# Point mutations at the interface of a nanobody with FliS

The starting design is a 112-residue nanobody (VHH) modelled against a mostly helical surface of the flagellar secretion chaperone FliS from Thermoleophilia, which it meets with all three complementarity-determining regions (CDRs) and part of its framework.

Target sequence: MTHQSRALSDQSQYTARAVQTASPGQLVVMLYDGMIRFLGKAKAGFASGAPGDAGLALGRAQAICTELRVSLDMTQGEIAANLAGIYDWISEEMTAARLDQDVQRIDRMLPMIADLREAWAQIANTPKPQTGAGRPVVGVNLAG

Starting design: EVQLVESGGGLVQAGGSLRLSCVASGILSKYGRNAWYRQPPGNERDWVATILGGKTYYADSVKGRFTVSRDNAKNTLYLQMNSLEPEDTATYYCWDNNNKIWGQGTLVTVSS

Co-folded model of the target and the binder:
Amino acid sequence: MTHQSRALSDQSQYTARAVQTASPGQLVVMLYDGMIRFLGKAKAGFASGAPGDAGLALGRAQAICTELRVSLDMTQGEIAANLAGIYDWISEEMTAARLDQDVQRIDRMLPMIADLREAWAQIANTPKPQTGAGRPVVGVNLAG
Amino acid sequence: EVQLVESGGGLVQAGGSLRLSCVASGILSKYGRNAWYRQPPGNERDWVATILGGKTYYADSVKGRFTVSRDNAKNTLYLQMNSLEPEDTATYYCWDNNNKIWGQGTLVTVSS
């Protein structure tokens, strides 16, 4: 189980309140859903000729990514390092999308983020420890 | 100090195929993100393909023609390029997210 459940941000009081009542796995899924939602808003902002709105939405998505990143327990070895690298890359892509007003970077990120979200969702929906002890869930098998 | 070394570039006729290799001096994680980018002459570096865990992702311009793969026993990332077009001419770079490093690049030239 990761420590990302403590990565609550200042983006929304509603999100923070919902997060306080969710399980650790559900908390991570909610953060991914928020990130995906703000990336969708950023695309809509670019499509409507409102790059300021897109930039605000990208900033909110990036804040979520930062919370996921700083909440990683780096003592979890290779899986934590992999997620850290992925979150760093996602954050850099969000910065570049905003600076270059480049919606294609959002289109590139979304499928990867959605796949990660689904992997976390499968973990969050698994009954409590099938083998007896709850383990930290760091990184998901993206091989499907 | 992980290093990435690309190879397999060269001159090929349109319609032809090439396989690029990227050998890492350290371990490439089977769960991490590795990617191929390319820089056409006089243009910015552009994303081509990503492998992330066991899933692969492609730019629209290369979908169906290019395949990225990773052999973790050999610490090697591959890009199989089929049905090459002159627009695929570029220096190809591999990227490792975990170590945040680029390779030095390998030039691919596709003649018409």

Residues are numbered sequentially along each chain, not by an antibody scheme. In CDR1, Ser29 hydrogen-bonds to target Glu78 and Asn82, and Arg33 rests on target Trp89. In CDR2, Thr50, Leu52, Lys55 and Tyr57 together cover target Ile86, Pro111, Met112 and Asp115. In CDR3, Asn97, Asn98 and Lys100 make polar contacts with target Gly85, Asn82 and Asp88, respectively. Framework Trp47 lies against target Arg108.

Every structure and effect on binding described here comes from computation, not experiment. Each mutant is compared with its parent, the best design up to that point.

## p.Asn98Thr

The p.Asn98Thr variant is predicted to keep roughly its parent's affinity. Threonine preserves the CDR3 hydrogen bond to target Asn82 but no longer packs against it, while the pose shifts and binder Tyr31 meets target Glu78. These changes may offset each other, and the parent is retained.

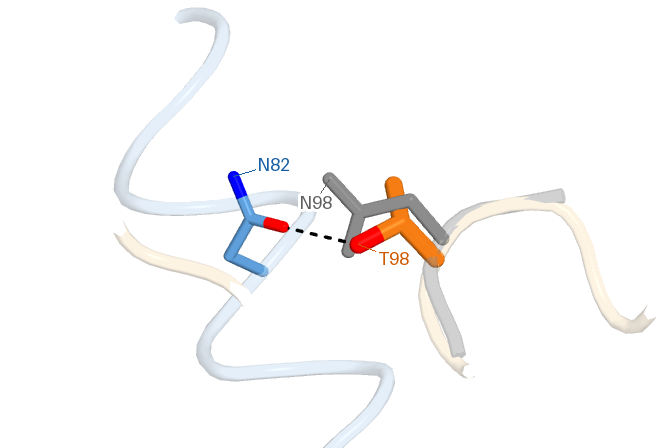
The p.Asn98Thr site by target Asn82, with the old binder overlaid on the new pose (old side chain gray, new orange, target blue). The close-ups each come from a single predicted structure, whose polar contacts are dashed; some don't hold up in repeat predictions, and the text doesn't count them.

## p.Tyr31Gln

The p.Tyr31Gln form is modelled to grip FliS about as tightly. The CDR1 tyrosine only grazes target Asn82 and Leu142, whereas glutamine packs against and hydrogen-bonds to target Asn141. Binder Tyr57, however, loses its packing against target Asp115. The mutation is not adopted.

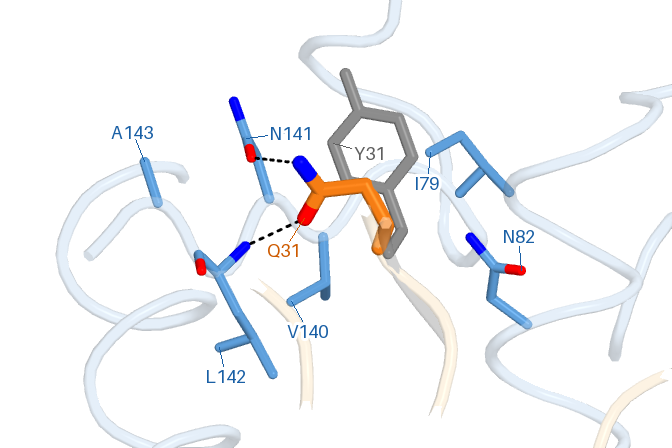
The p.Tyr31Gln site with target Asn82, Asn141 and Leu142.

## p.Ser29Leu

With p.Ser29Leu, the binder is expected to bind far less tightly. Leucine lacks the hydroxyl that suits this CDR1 position to hydrogen bonding with target Glu78 and Asn82. No reliable pose emerges, so a need for a small polar residue is only an inference. Serine stays.

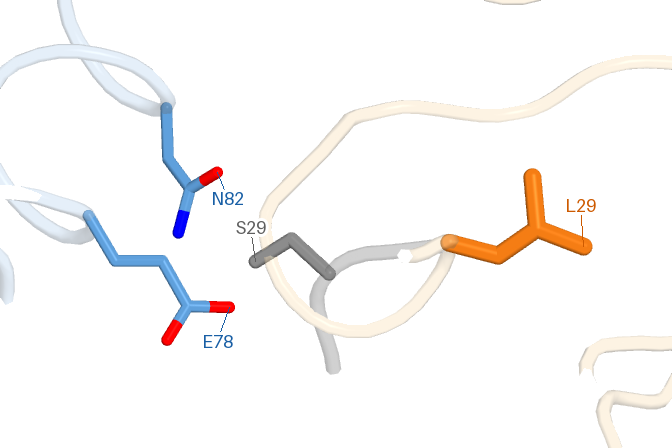
The p.Ser29Leu mutant overlaid on the parent's pose, beside target Glu78 and Asn82.

## p.Tyr57Asn

Once p.Tyr57Asn is introduced, the computed interaction weakens sharply. The CDR2 tyrosine lies across target Pro111, Met112 and Asp115 and hydrogen-bonds to the last. Asparagine is probably too short to do both jobs. The mutant cannot be placed with confidence and is dropped.

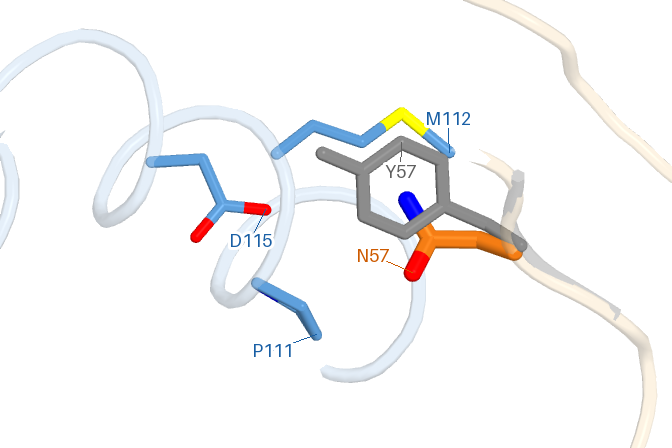
The p.Tyr57Asn mutant overlaid on the parent's pose, beside target Pro111, Met112 and Asp115.

## p.Gly53Phe

The p.Gly53Phe variant is predicted to gain affinity. Where the CDR2 glycine merely brushes target Leu142, phenylalanine packs against Leu83, Ile86, Leu116 and Leu142 of FliS, apparently filling a vacant hydrophobic pocket. Binder Tyr31 also reaches target Glu78, and the binder's Gly32 backbone hydrogen-bonds to target Asn82. This mutant becomes the parent.

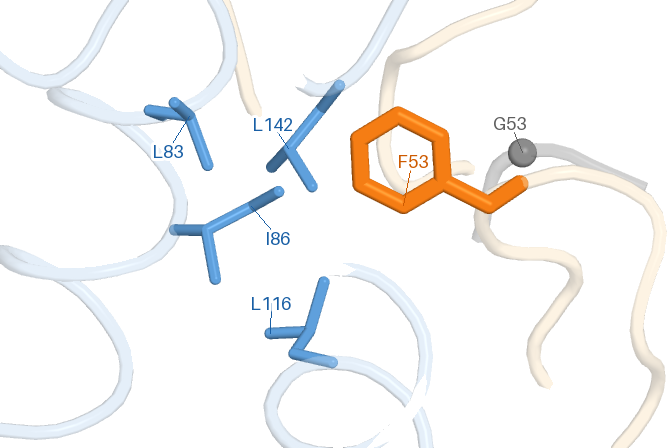
The p.Gly53Phe site with target Leu83, Ile86, Leu116 and Leu142.

## p.Lys100Tyr

The p.Lys100Tyr form is modelled to grip FliS less tightly. In this parent, the CDR3 lysine has no persistent target contact. Tyrosine adds a hydrogen bond to target Glu92, but binder Asn98 loses its bond to target Asn82, possibly a poor exchange. Lysine is kept.

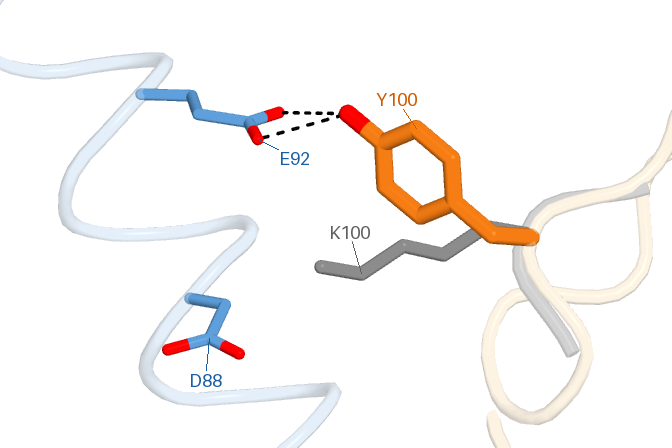
The p.Lys100Tyr site with target Asp88 and Glu92.

## p.Lys55His

With p.Lys55His, binding is expected to be much weaker. Both side chains pack against target Asp115 from CDR2, so the contacts do not explain the loss. Lysine, which stays, may suit this acidic neighbor better than a mostly neutral histidine does.

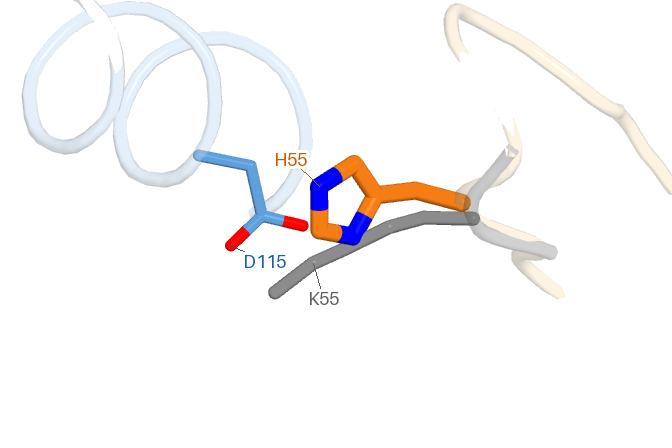
The p.Lys55His site with target Asp115.

## p.Tyr57Met

Once p.Tyr57Met is introduced, the predicted interaction weakens greatly. No dependable pose replaces the tyrosine's contacts with target Pro111, Met112 and Asp115. Since neither polar asparagine nor hydrophobic methionine substitutes, the site seems to want a ring and hydroxyl together. Tyrosine is retained.

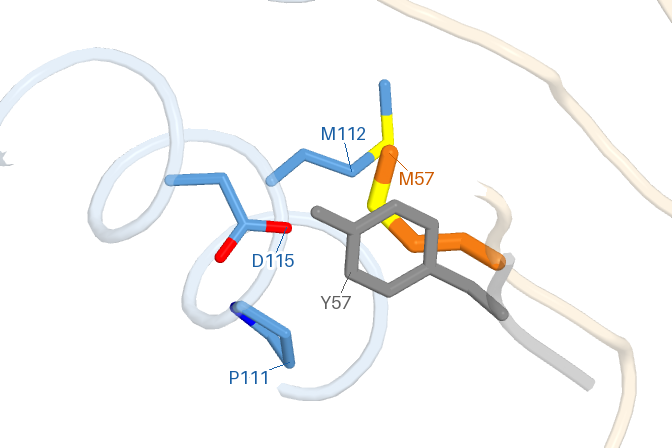
The p.Tyr57Met site with target Pro111, Met112 and Asp115.

## p.Gly32Leu

The p.Gly32Leu variant is predicted to lose much of its affinity. The parent's CDR1 backbone hydrogen-bonds to target Asn82 here, while the mutant's placement is uncertain. Leucine may crowd this close approach or distort the loop, and glycine remains.

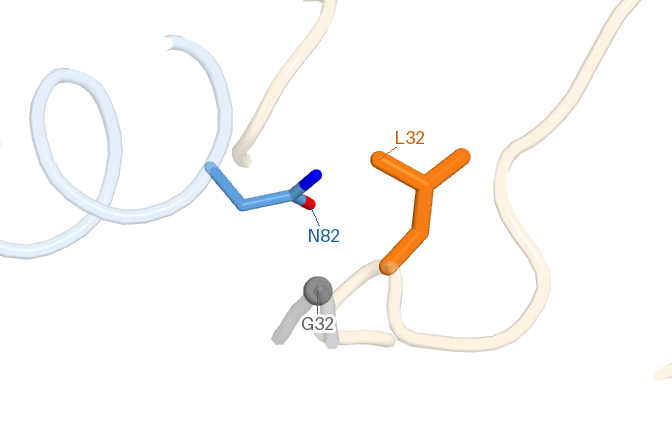
The p.Gly32Leu mutant overlaid on the parent's pose, beside target Asn82.

## p.Asn97His

The p.Asn97His form is modelled to grip FliS far less tightly. The CDR3 asparagine hydrogen-bonds to the backbone of target Gly85, a geometry that the bulkier imidazole may be unable to reproduce. The mutant yields no trustworthy pose and is set aside.

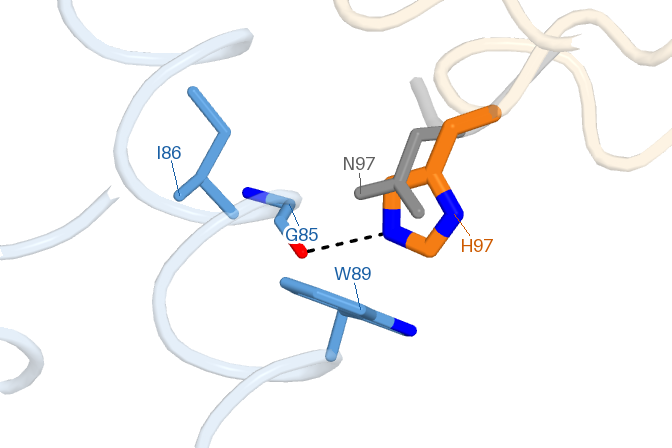
The p.Asn97His site with target Gly85, Ile86 and Trp89.

## p.Leu52Tyr

With p.Leu52Tyr, the nanobody is expected to bind much less tightly. Tyrosine keeps this CDR2 position's contacts with target Ile86 and Met112 and adds Leu116, so contacts alone do not account for the result. A rigid ring with a polar tip may fit this nonpolar patch poorly. The parent stands.

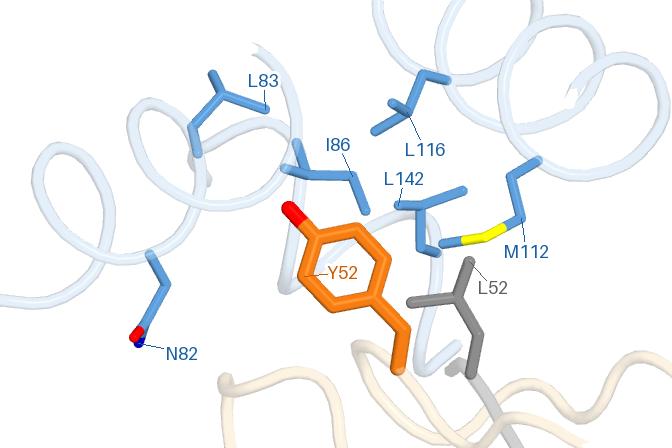
The p.Leu52Tyr site with target Ile86, Met112, Leu116 and their neighbors.

## p.Leu52Met

Once p.Leu52Met is introduced, the computed interaction strengthens. Like tyrosine, methionine reaches target Leu116 as well as Ile86 and Met112, but its flexible, nonpolar chain plausibly does so without strain. Binder Trp47 gains contact with target Met112, although the bond from binder Gly32 to target Asn82 disappears. The mutation is carried forward.

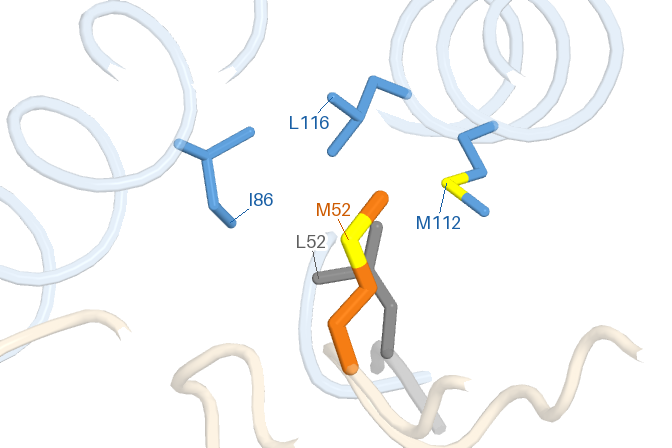
The p.Leu52Met site with target Ile86, Met112 and Leu116.

## p.Asn97Tyr

The p.Asn97Tyr variant suffers a large predicted loss of affinity. Tyrosine trades the hydrogen bond to target Gly85 for packing against target Trp89, and binder Arg33 gains contact with target Ile86. Together with the histidine result, this suggests that a ring cannot replace the compact amide. Asparagine stays.

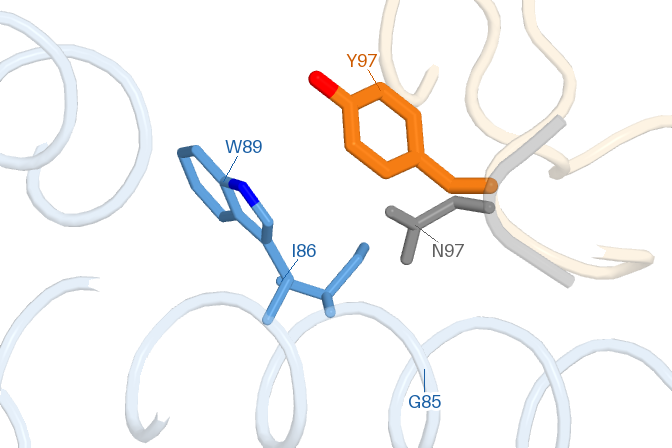
The p.Asn97Tyr site with target Gly85, Ile86 and Trp89.

## p.Tyr31Asp

The p.Tyr31Asp form is modelled to grip FliS more tightly. In this parent, the CDR1 tyrosine rests against target Ile79 and Ala143, whereas aspartate only skims target Asn82 and Ala143. These sparser contacts leave the gain unexplained. The mutant becomes the parent.

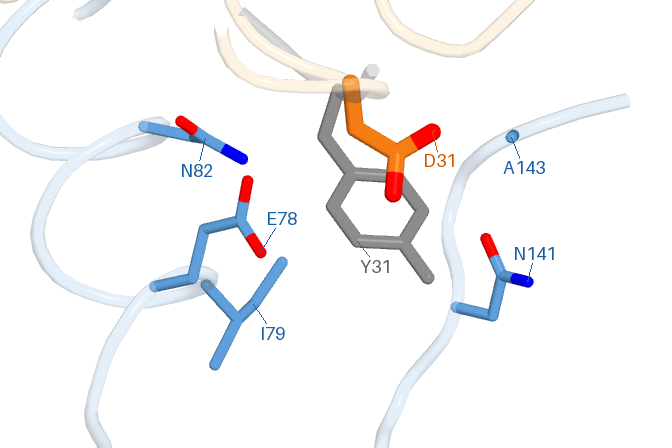
The p.Tyr31Asp site with target Ile79, Asn82 and Ala143.

## p.Arg33Leu

With p.Arg33Leu, the binder is expected to bind about as tightly. Leucine keeps the CDR1 contact with target Trp89 and adds Ile86, and binder Asn97 also meets that tryptophan. However, binder Trp47, Phe53 and Lys55 lose packing against target Met112, Leu142 and Asp115, respectively. Gains and losses appear to cancel, and arginine is retained.

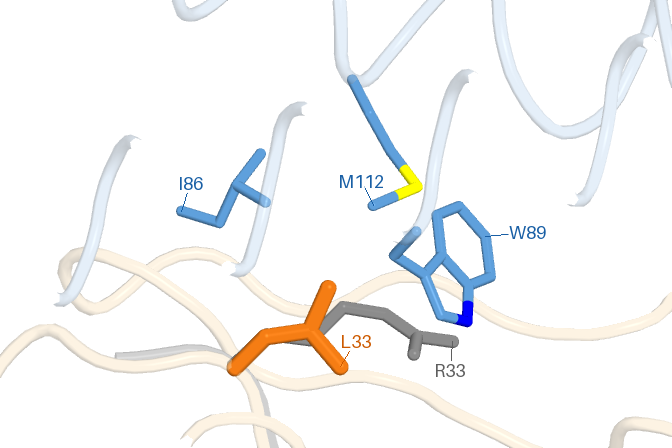
The p.Arg33Leu site with target Ile86, Trp89 and Met112.

## p.Phe53Gly

Once the reversion p.Phe53Gly is introduced, the predicted interaction weakens sharply. The parent's ring touches target Ile79, Leu83, Ile86, Leu116, Leu142 and Ala143, while glycine makes no lasting contact. This supports the importance of filling the pocket, and phenylalanine stays.

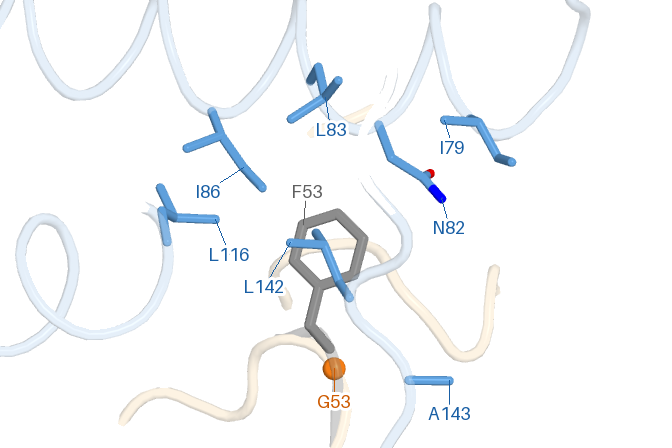
The p.Phe53Gly site with target Ile79, Leu83, Ile86, Leu116, Leu142 and Ala143.

## p.Tyr31Asp, p.Leu52Met and p.Gly53Phe together

The best design carries these three mutations. Its interface is modelled with confidence, and it is predicted to bind far more tightly than the starting design.

Final design: EVQLVESGGGLVQAGGSLRLSCVASGILSKDGRNAWYRQPPGNERDWVATIMFGKTYYADSVKGRFTVSRDNAKNTLYLQMNSLEPEDTATYYCWDNNNKIWGQGTLVTVSS

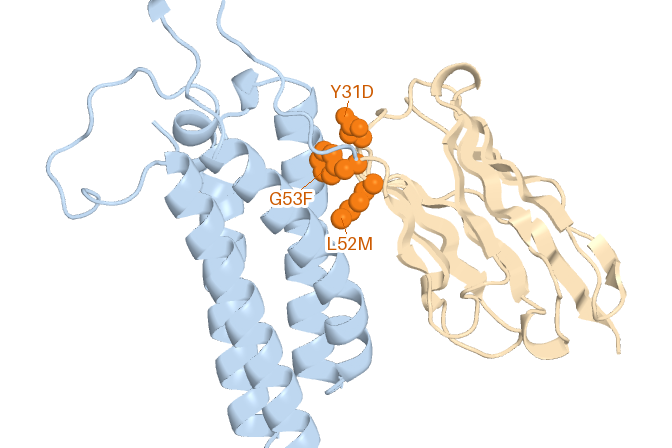
The final complex, with FliS pale blue, the nanobody pale orange, and the side chains from p.Tyr31Asp, p.Leu52Met and p.Gly53Phe as orange spheres.

The predictions favor a binder whose CDR2 fills the hydrophobic surface around target Leu83, Ile86, Met112 and Leu116, with phenylalanine at binder position 53 and flexible methionine at 52. Beside these, they favor Tyr57 and positively charged Lys55 facing target Asp115. They also favor compact polar residues, with binder Ser29 bonding to target Glu78 and Asn82 and binder Asn97 to the target's Gly85 backbone.

Elsewhere on the binder, the models prefer glycine at 32, aspartate at 31, and lysine at 100, which pairs with target Asp88 in the final complex. Positions 33 and 98 tolerate leucine and threonine, respectively. The predictions argue against leucine at 29 or 32, rings at 52, 55, 97 or 100, and removal of the ring at 53 or 57. Added contacts alone are a poor guide, since tyrosine and methionine at position 52 reach the same target residues with opposite predicted effects.